Researcher: The target is a bacterial plasmid stabilization protein: MIISYSKTFEKKFSRYDKKLQEKIFQAIQNLPDGDVKKLTGNDIPPIYRMRVSKYRILFHMNEEEIKILKVDSRGDVYK

The starting nanobody, numbered sequentially along its chain, is: QVQLVESGGALVQPGGSLRLSCAASGFTSNYFQMRWYRQAPGKEREWVAAIFLSDGGTTYEDSVKGRFTISRDDARNTVYLQMNSLKPEDTAVYYCAARDFTFDPVTRILTIYDHWGQGTQVTVSS

A model of the two together, with the target as the first chain:
């Protein structure tokens, strides 16, 4: 399983404090398991949402690859 | 070579308790998480619980929260799964897994892979 990160994710993530960064990293390292839901839509590859405390992480996923797209608070991540 | 040996599987009555063990040896420096999975007859293998080696942080699949506890004994390189309030639907082969990684600093790609044990049978039946 290969994990890569978008520039959008890295920029937002770098502004969080160390405790939050560690919590988010542990949740990413537990993928595909955890509080994960496939979002509705026709995206290819499909988009998934993972919850971490009050934050949401959006990612693409298939059998071999996960690409982390965005992280933000609950409402803002969907823009 | 990472080697994992599970033990403690048994036949128990509903409402009973059982403790599984996973002894690990042959580590790499990048081994960072221990995991329990289970596979019931005719079903896909499912994740149950995980523990991070760095800080002891734990996470659980929803159906086992409050009933199962993953823990670790660093001195013995052993991970445990304490299973309480067992139900017939907990019947499965339980597998231990060690999660490892490689990182390419040029591409910044993280590759995660699991090393598997052989499994131990848990049967919950009246």
């Amino acid at each position: 399983m290969i994990i890569s990160y978008s520039k959008t994710f890295e920029k937002k993530f770098s502004r969080y404090d160390k405790k939050l960064q560690e919590k988010i990293f542990q949740a990413i390292q537990n993928l595909p398991d955890g509080d994960v839901k496939k979002l509705t839509g026709n995206d290819i590859p499909p988009i998934y949402r993972m919850r971490v405390s009050k934050y949401r992480i959006l990612f693409h996923m298939n059998e071999e690859e996960i690409k982390i797209l965005k992280v933000d608070s609950r409402g803002d991540v969907y823009k | 070579q990472v080697q994992l040996v599970e033990s403690g599987g048994a036949l128990v009555q509903p409402g009973g308790s059982l403790r599984l063990s996973c002894a690990a040896s042959g580590f790499t420096s990048n081994y960072f998480q221990m995991r329990w999975y289970r596979q019931a007859p005719g079903k896909e293998r499912e994740w149950v619980a995980a523990i991070f080696l760095s800080d002891g942080g734990t996470t659980y699949e929803d159906s086992v929260k409050g009933r199962f506890t993953i823990s670790r004994d660093d001195a013995r390189n052993t991970v445990y799964l304490q299973m309480n309030s067992l139900k017939p639907e907990d019947t499965a082969v339980y597998y231990c897994a060690a999660r490892d990684f490689t990182f390419d600093p040029v591409t910044r790609i993280l590759t995660i892979y699991d090393h598997w044990g052989q499994g131990t049978q848990v049967t919950v039946s009246s």

Modeller: All structures and binding shifts here are computed, with no measurement to confirm them.

Researcher: If the R99L/I109A variant were made, would it lose grip on the target?

Modeller: Yes, its predicted grip would loosen greatly. In the binder's CDR3, R99 hydrogen-bonds to the backbone of target Q29 and L31, while I109 rests against target I2. Leucine's side chain cannot donate those bonds, and alanine offers less packing surface. The variant has no reliable pose, and either change could be responsible. The starting design remains the parent.

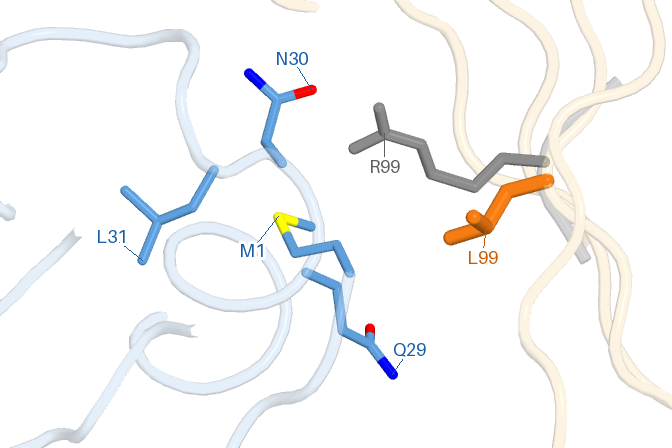
R99L overlaid on the parent's pose, with the old side chain gray, the new one orange, and target M1, Q29, N30 and L31 blue. Only one of the repeated predictions is pictured each time, with dashes for its possible hydrogen bonds; a bond that most other predictions lack is treated as absent in the text.

Researcher: Would F52Y/L110I be a step backward for this binder?

Modeller: Yes, predicted binding worsens. The parent's F52, in CDR2, lies against target Q26, and its L110, in CDR3, meets target I3 through both packing and a backbone hydrogen bond. The added hydroxyl or isoleucine's branching near the backbone might fit poorly, but no dependable pose shows how.

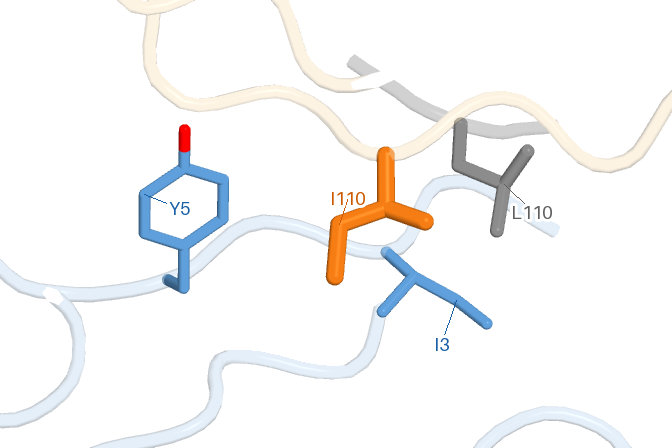
L110I beside target I3 and Y5.

Researcher: Which direction does binding move with F52L?

Modeller: Downward, in the prediction. Leucine stays hydrophobic but lacks the flat ring that lies against target Q26. Shape may therefore matter here, though the variant's placement is uncertain.

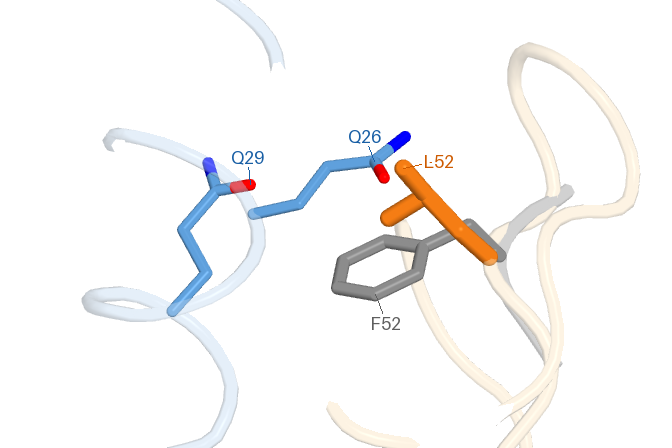
F52L overlaid on the parent's pose, near target Q26 and Q29.

Researcher: Would an L110F variant lose its hold on the target?

Modeller: Yes, its hold is expected to loosen. A bulky ring might disturb the backbone pairing that leucine makes with target I3, but the modelled arrangement is too unsure to confirm that.

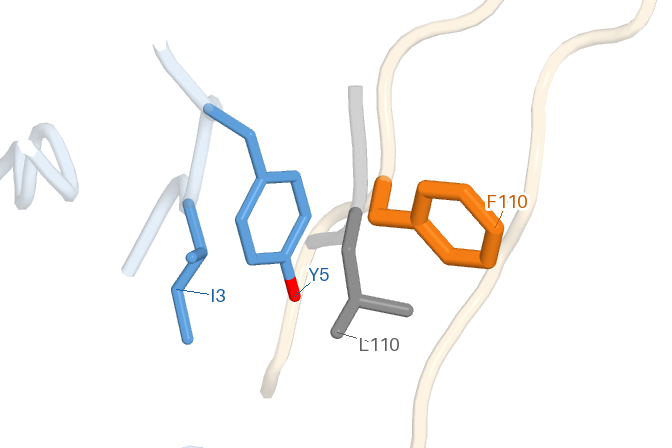
L110F placed on the parent's pose, beside target I3 and Y5.

Researcher: Would F52S set this binder back?

Modeller: Yes, computed binding worsens sharply. Small, polar serine would remove most of the surface that meets target Q26. No trustworthy pose emerges, but lost packing could explain why it fares worse than leucine.

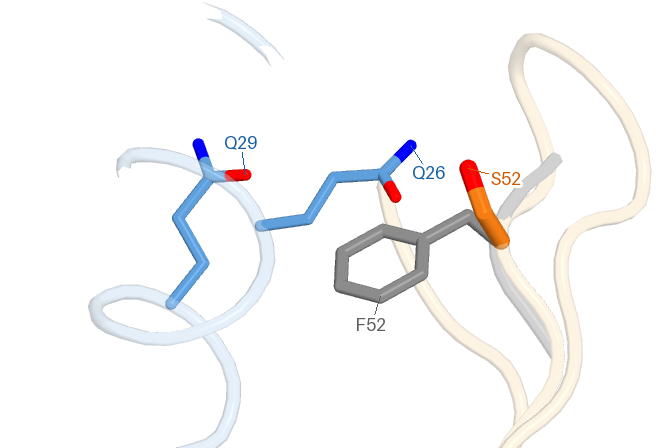
F52S superimposed on the parent's pose, with target Q26 and Q29.

Researcher: Which way does binding go with F32N?

Modeller: Upward, by prediction, and this design becomes the parent. F32, in the binder's CDR1, leans on target Q29, whereas asparagine finds no lasting contact. The pose shifts, and F101 in CDR3 settles against Q29. Removing the ring plausibly lets the binder seat itself better.

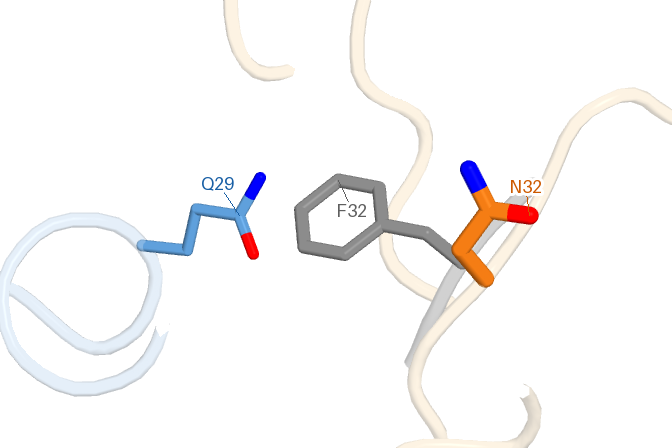
F32N near target Q29.

Researcher: If G57T/I112L were added, would the binder lose grip?

Modeller: No, its predicted grip would tighten greatly, so both changes carry forward. In CDR2, T57 reaches target Q26, where glycine had no stable contact. In CDR3, L112 keeps isoleucine's backbone bond to target M1 and extends its packing from target I3 to M1 and Q29. Binder L110 also gains target F25, while I109 leaves target I2. Fuller packing probably helps, but neither change can be credited alone.

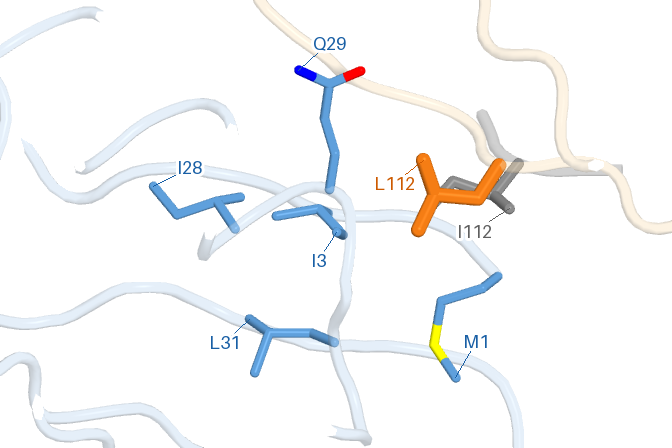
I112L among target M1, I3, I28, Q29 and L31.

Researcher: Would F101D/L110W be a step backward from this new parent?

Modeller: Yes, a large one in the prediction. Binder F101 covers target F25 and Q29, and L110 touches target I3 and F25. Aspartate brings charge to a partly hydrophobic patch, and tryptophan may crowd the backbone pairing. Without a credible pose, both explanations remain tentative.

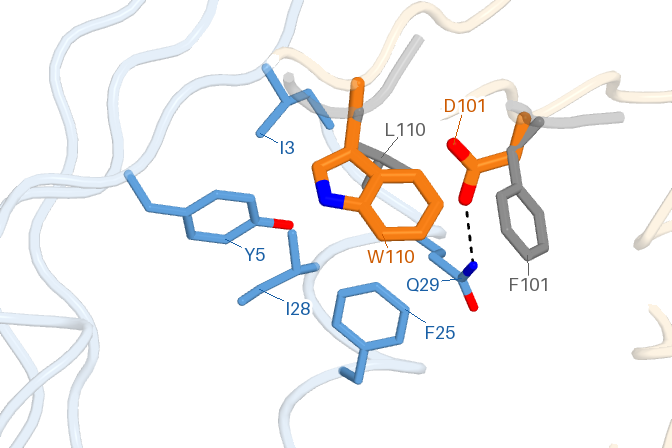
L110W and F101D with target I3, Y5, F25, I28 and Q29.

Researcher: Which direction does binding move with F52S on the current parent?

Modeller: Steeply downward again, as modelled. Serine hydrogen-bonds to target Q26 but gives up the ring's packing against Q26 and Q29. Binder Q33 switches its bond from the backbone of target Q29 to that of Q26, and binder S54 gains a bond to Q26 as D55 loses one. The new polar contacts apparently cannot replace the ring.

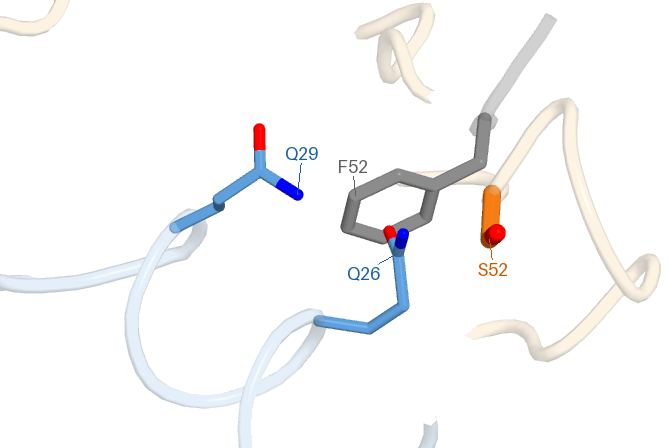
F52S beside target Q26 and Q29.

Researcher: If the F101A variant were made, would its grip weaken?

Modeller: No, it is predicted to tighten, making this design the parent. Alanine keeps the contact with target Q29 and lets go of target F25. The contacts alone don't explain the gain, though a smaller side chain might ease crowding in CDR3.

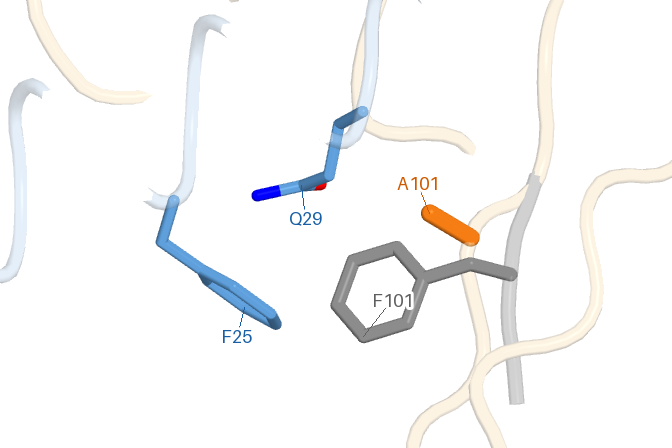
F101A next to target F25 and Q29.

Researcher: Would N32D/F52W be a setback?

Modeller: Yes, modelled binding worsens. In this parent, N32 hydrogen-bonds to target Q29, which aspartate only grazes. Tryptophan retains F52's packing against target Q26 but loses Q29. Both changes reduce contact with that glutamine, so either or both may be at fault.

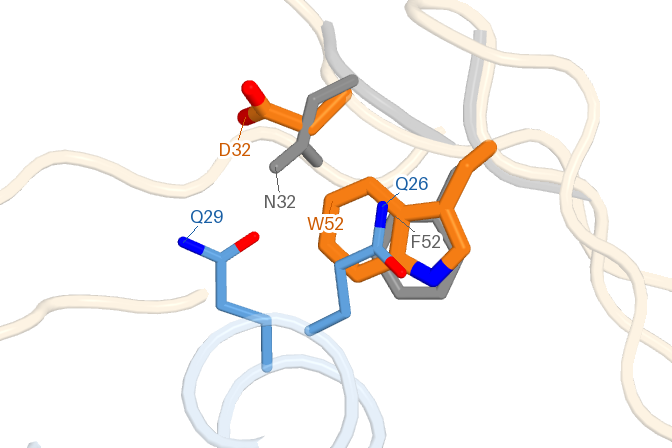
F52W and N32D with target Q26 and Q29.

Researcher: Where does binding move with Y31T?

Modeller: Nowhere; the prediction stays about flat, and the parent is kept. Neither residue at this CDR1 position steadily touches the target, which probably explains the tolerance. Binder L112 loses its packing against target M1 without evident cost.

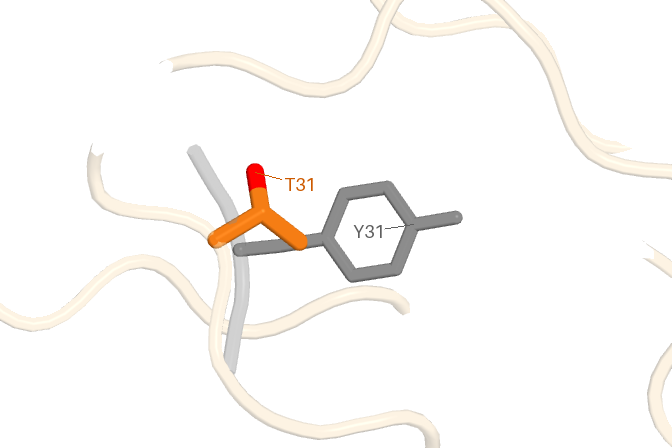
Y31T, with no target residue near enough to be drawn.

Researcher: Would an F52R variant lose grip on the target?

Modeller: Yes, its computed grip would loosen. Arginine both hydrogen-bonds to and lies along target Q26, but drops the ring's contact with Q29. Binder N32 and L112 also lose Q29, and D55 loses its bond to Q26. Binder Y37, F103 and L110 gain contacts with target D33, F25 and Q29 respectively, seemingly too little to compensate.

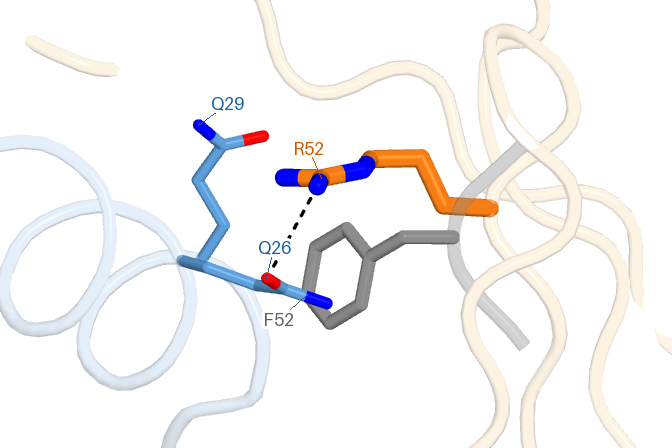
F52R alongside target Q26 and Q29.

Researcher: Would F52Y alone be a step backward?

Modeller: No, the prediction is more like standing still, so the parent keeps F52. Tyrosine preserves the ring against target Q26 and bonds to its backbone, perhaps offsetting lost packing with Q29. This casts suspicion on L110I in the earlier F52Y/L110I design, although that had a different parent.

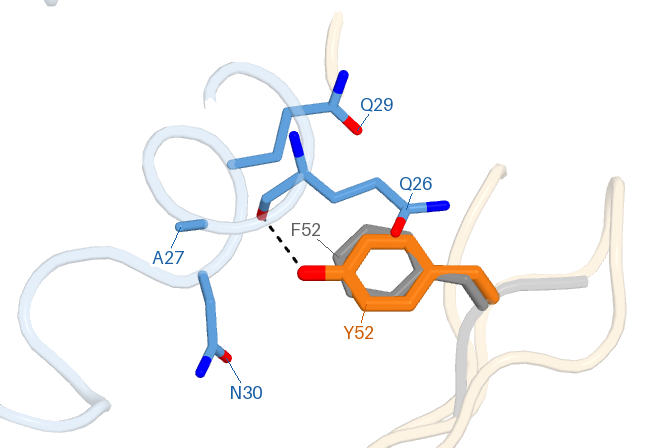
F52Y with target Q26, A27, Q29 and N30.

Researcher: Which direction does binding take with F103L/L112G?

Modeller: Far downward, as computed. In the parent's CDR3, F103 sits against target Y5, and L112 against target M1, I3 and Q29. Leucine at 103 removes an aromatic contact, while glycine strips away a side chain and may loosen the backbone pairing with M1. The pose is unresolved, and the two effects cannot be separated.

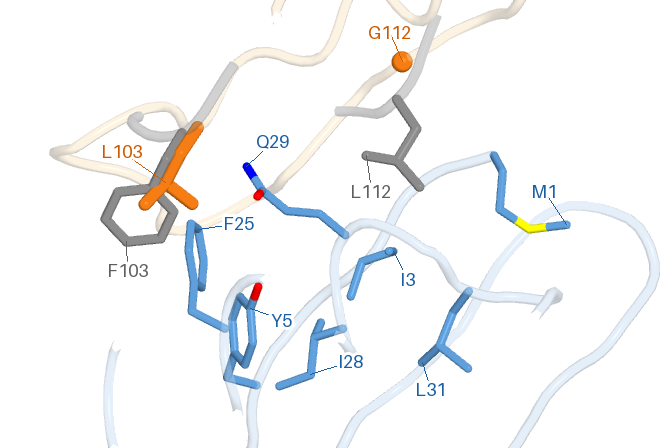
L112G and F103L amid target M1, I3, Y5, F25, I28, Q29 and L31.

Researcher: If D55K/L112W were made, would the binder's hold slip?

Modeller: Yes, its predicted hold would loosen greatly, and it adopts a different pose. In CDR2, D55's hydrogen bond to target Q26 gives way to lysine touching target K7. W112 leaves target M1, I3 and Q29 for F13, Q21, E22 and F25, with a backbone bond to E22. Tryptophan may be too large for the original site, though lysine could also contribute.

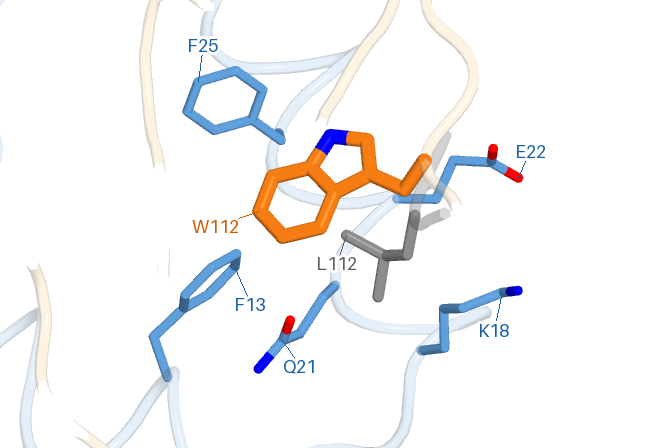
L112W with the parent overlaid on the new pose, near target F13, K18, Q21, E22 and F25.

Researcher: Would F103Y move this binder backward?

Modeller: No, predicted binding roughly stands still, and the parent stays. Tyrosine keeps target Y5 and adds F25, while binder T57 regains target Q26. However, binder N32 and L112 lose their contacts with target Q29, so gains and losses may cancel.

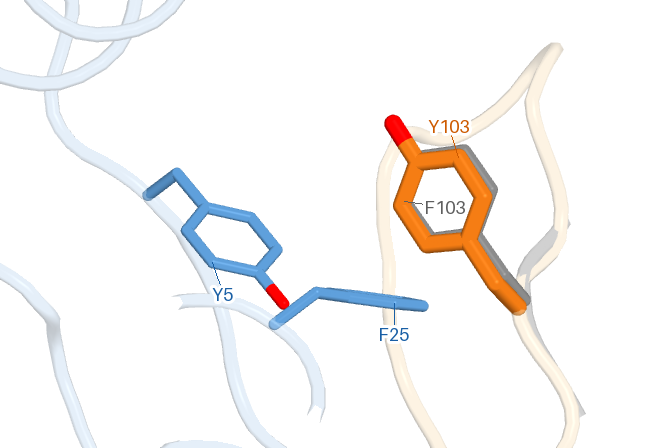
F103Y beside target Y5 and F25.

Researcher: Which way does binding move with A101S?

Modeller: Essentially nowhere in the prediction, so alanine stays. Serine maintains the packing against target Q29 and adds a hydrogen bond to it. That bond may only repay the cost of taking the hydroxyl out of water.

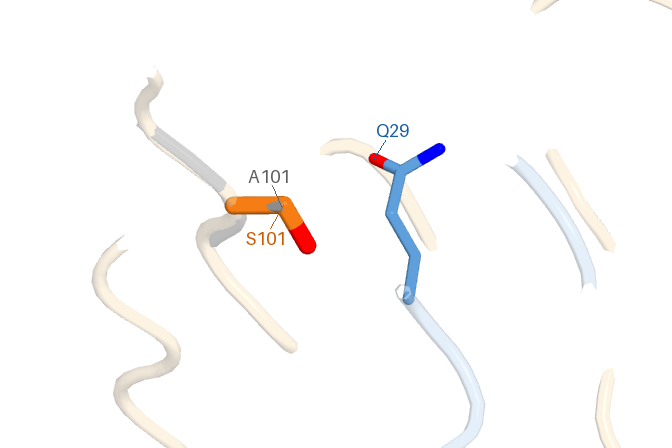
A101S next to target Q29.

Researcher: Which design comes out best overall?

Modeller: The one carrying F32N/G57T/F101A/I112L, with a confidently modelled interface and far better predicted binding than the start: QVQLVESGGALVQPGGSLRLSCAASGFTSNYNQMRWYRQAPGKEREWVAAIFLSDGTTTYEDSVKGRFTISRDDARNTVYLQMNSLKPEDTAVYYCAARDATFDPVTRILTLYDHWGQGTQVTVSS

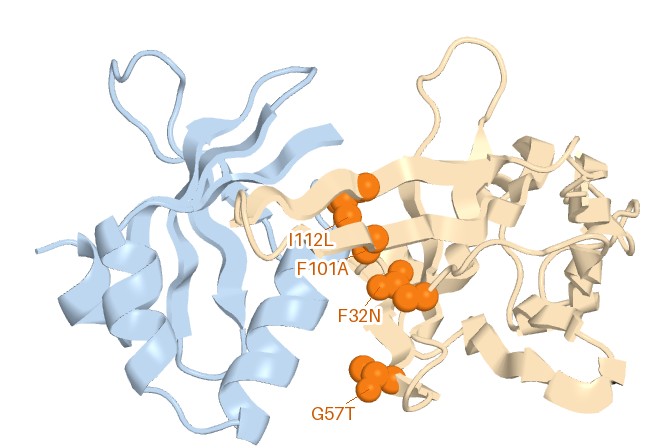
The whole final complex, with the target pale blue, the binder pale orange and side chains that differ from the start as orange spheres.

Researcher: What does this target want from a binder?

Modeller: The predictions favor a CDR3 that pairs with the target's first strand, with the backbones of L110 and L112 bonding to target I3 and M1. Leucine suits both positions, together covering target M1, I3, Y5, F25 and Q29. Nearby, binder position 103 accepts phenylalanine or tyrosine against target Y5, and 101 does best with small alanine or serine against Q29.

Along the target's helix, they favor phenylalanine or tyrosine at binder position 52, lying against Q26, and asparagine over phenylalanine at 32, beside Q29. Binder T57 is supported only together with L112.

Polar contacts complete the modelled interface. Binder Q33 bonds to the backbone of target Q29, R99 to that of Q29 and L31, D55 to Q26, and R35 to N30. Binder R35 and R108 form salt bridges with target D33 and E10, while framework W47 rests on target D33 and G34. None of these binder residues is changed alone, so their individual worth is unknown.

The predictions argue against serine, leucine or arginine at binder position 52, and phenylalanine at 110. With less certainty, because the changes come in pairs, they also discourage removing R99 or D55, aspartate at 32 or 101, isoleucine at 110, glycine at 112, and tryptophan at 52, 110 or 112.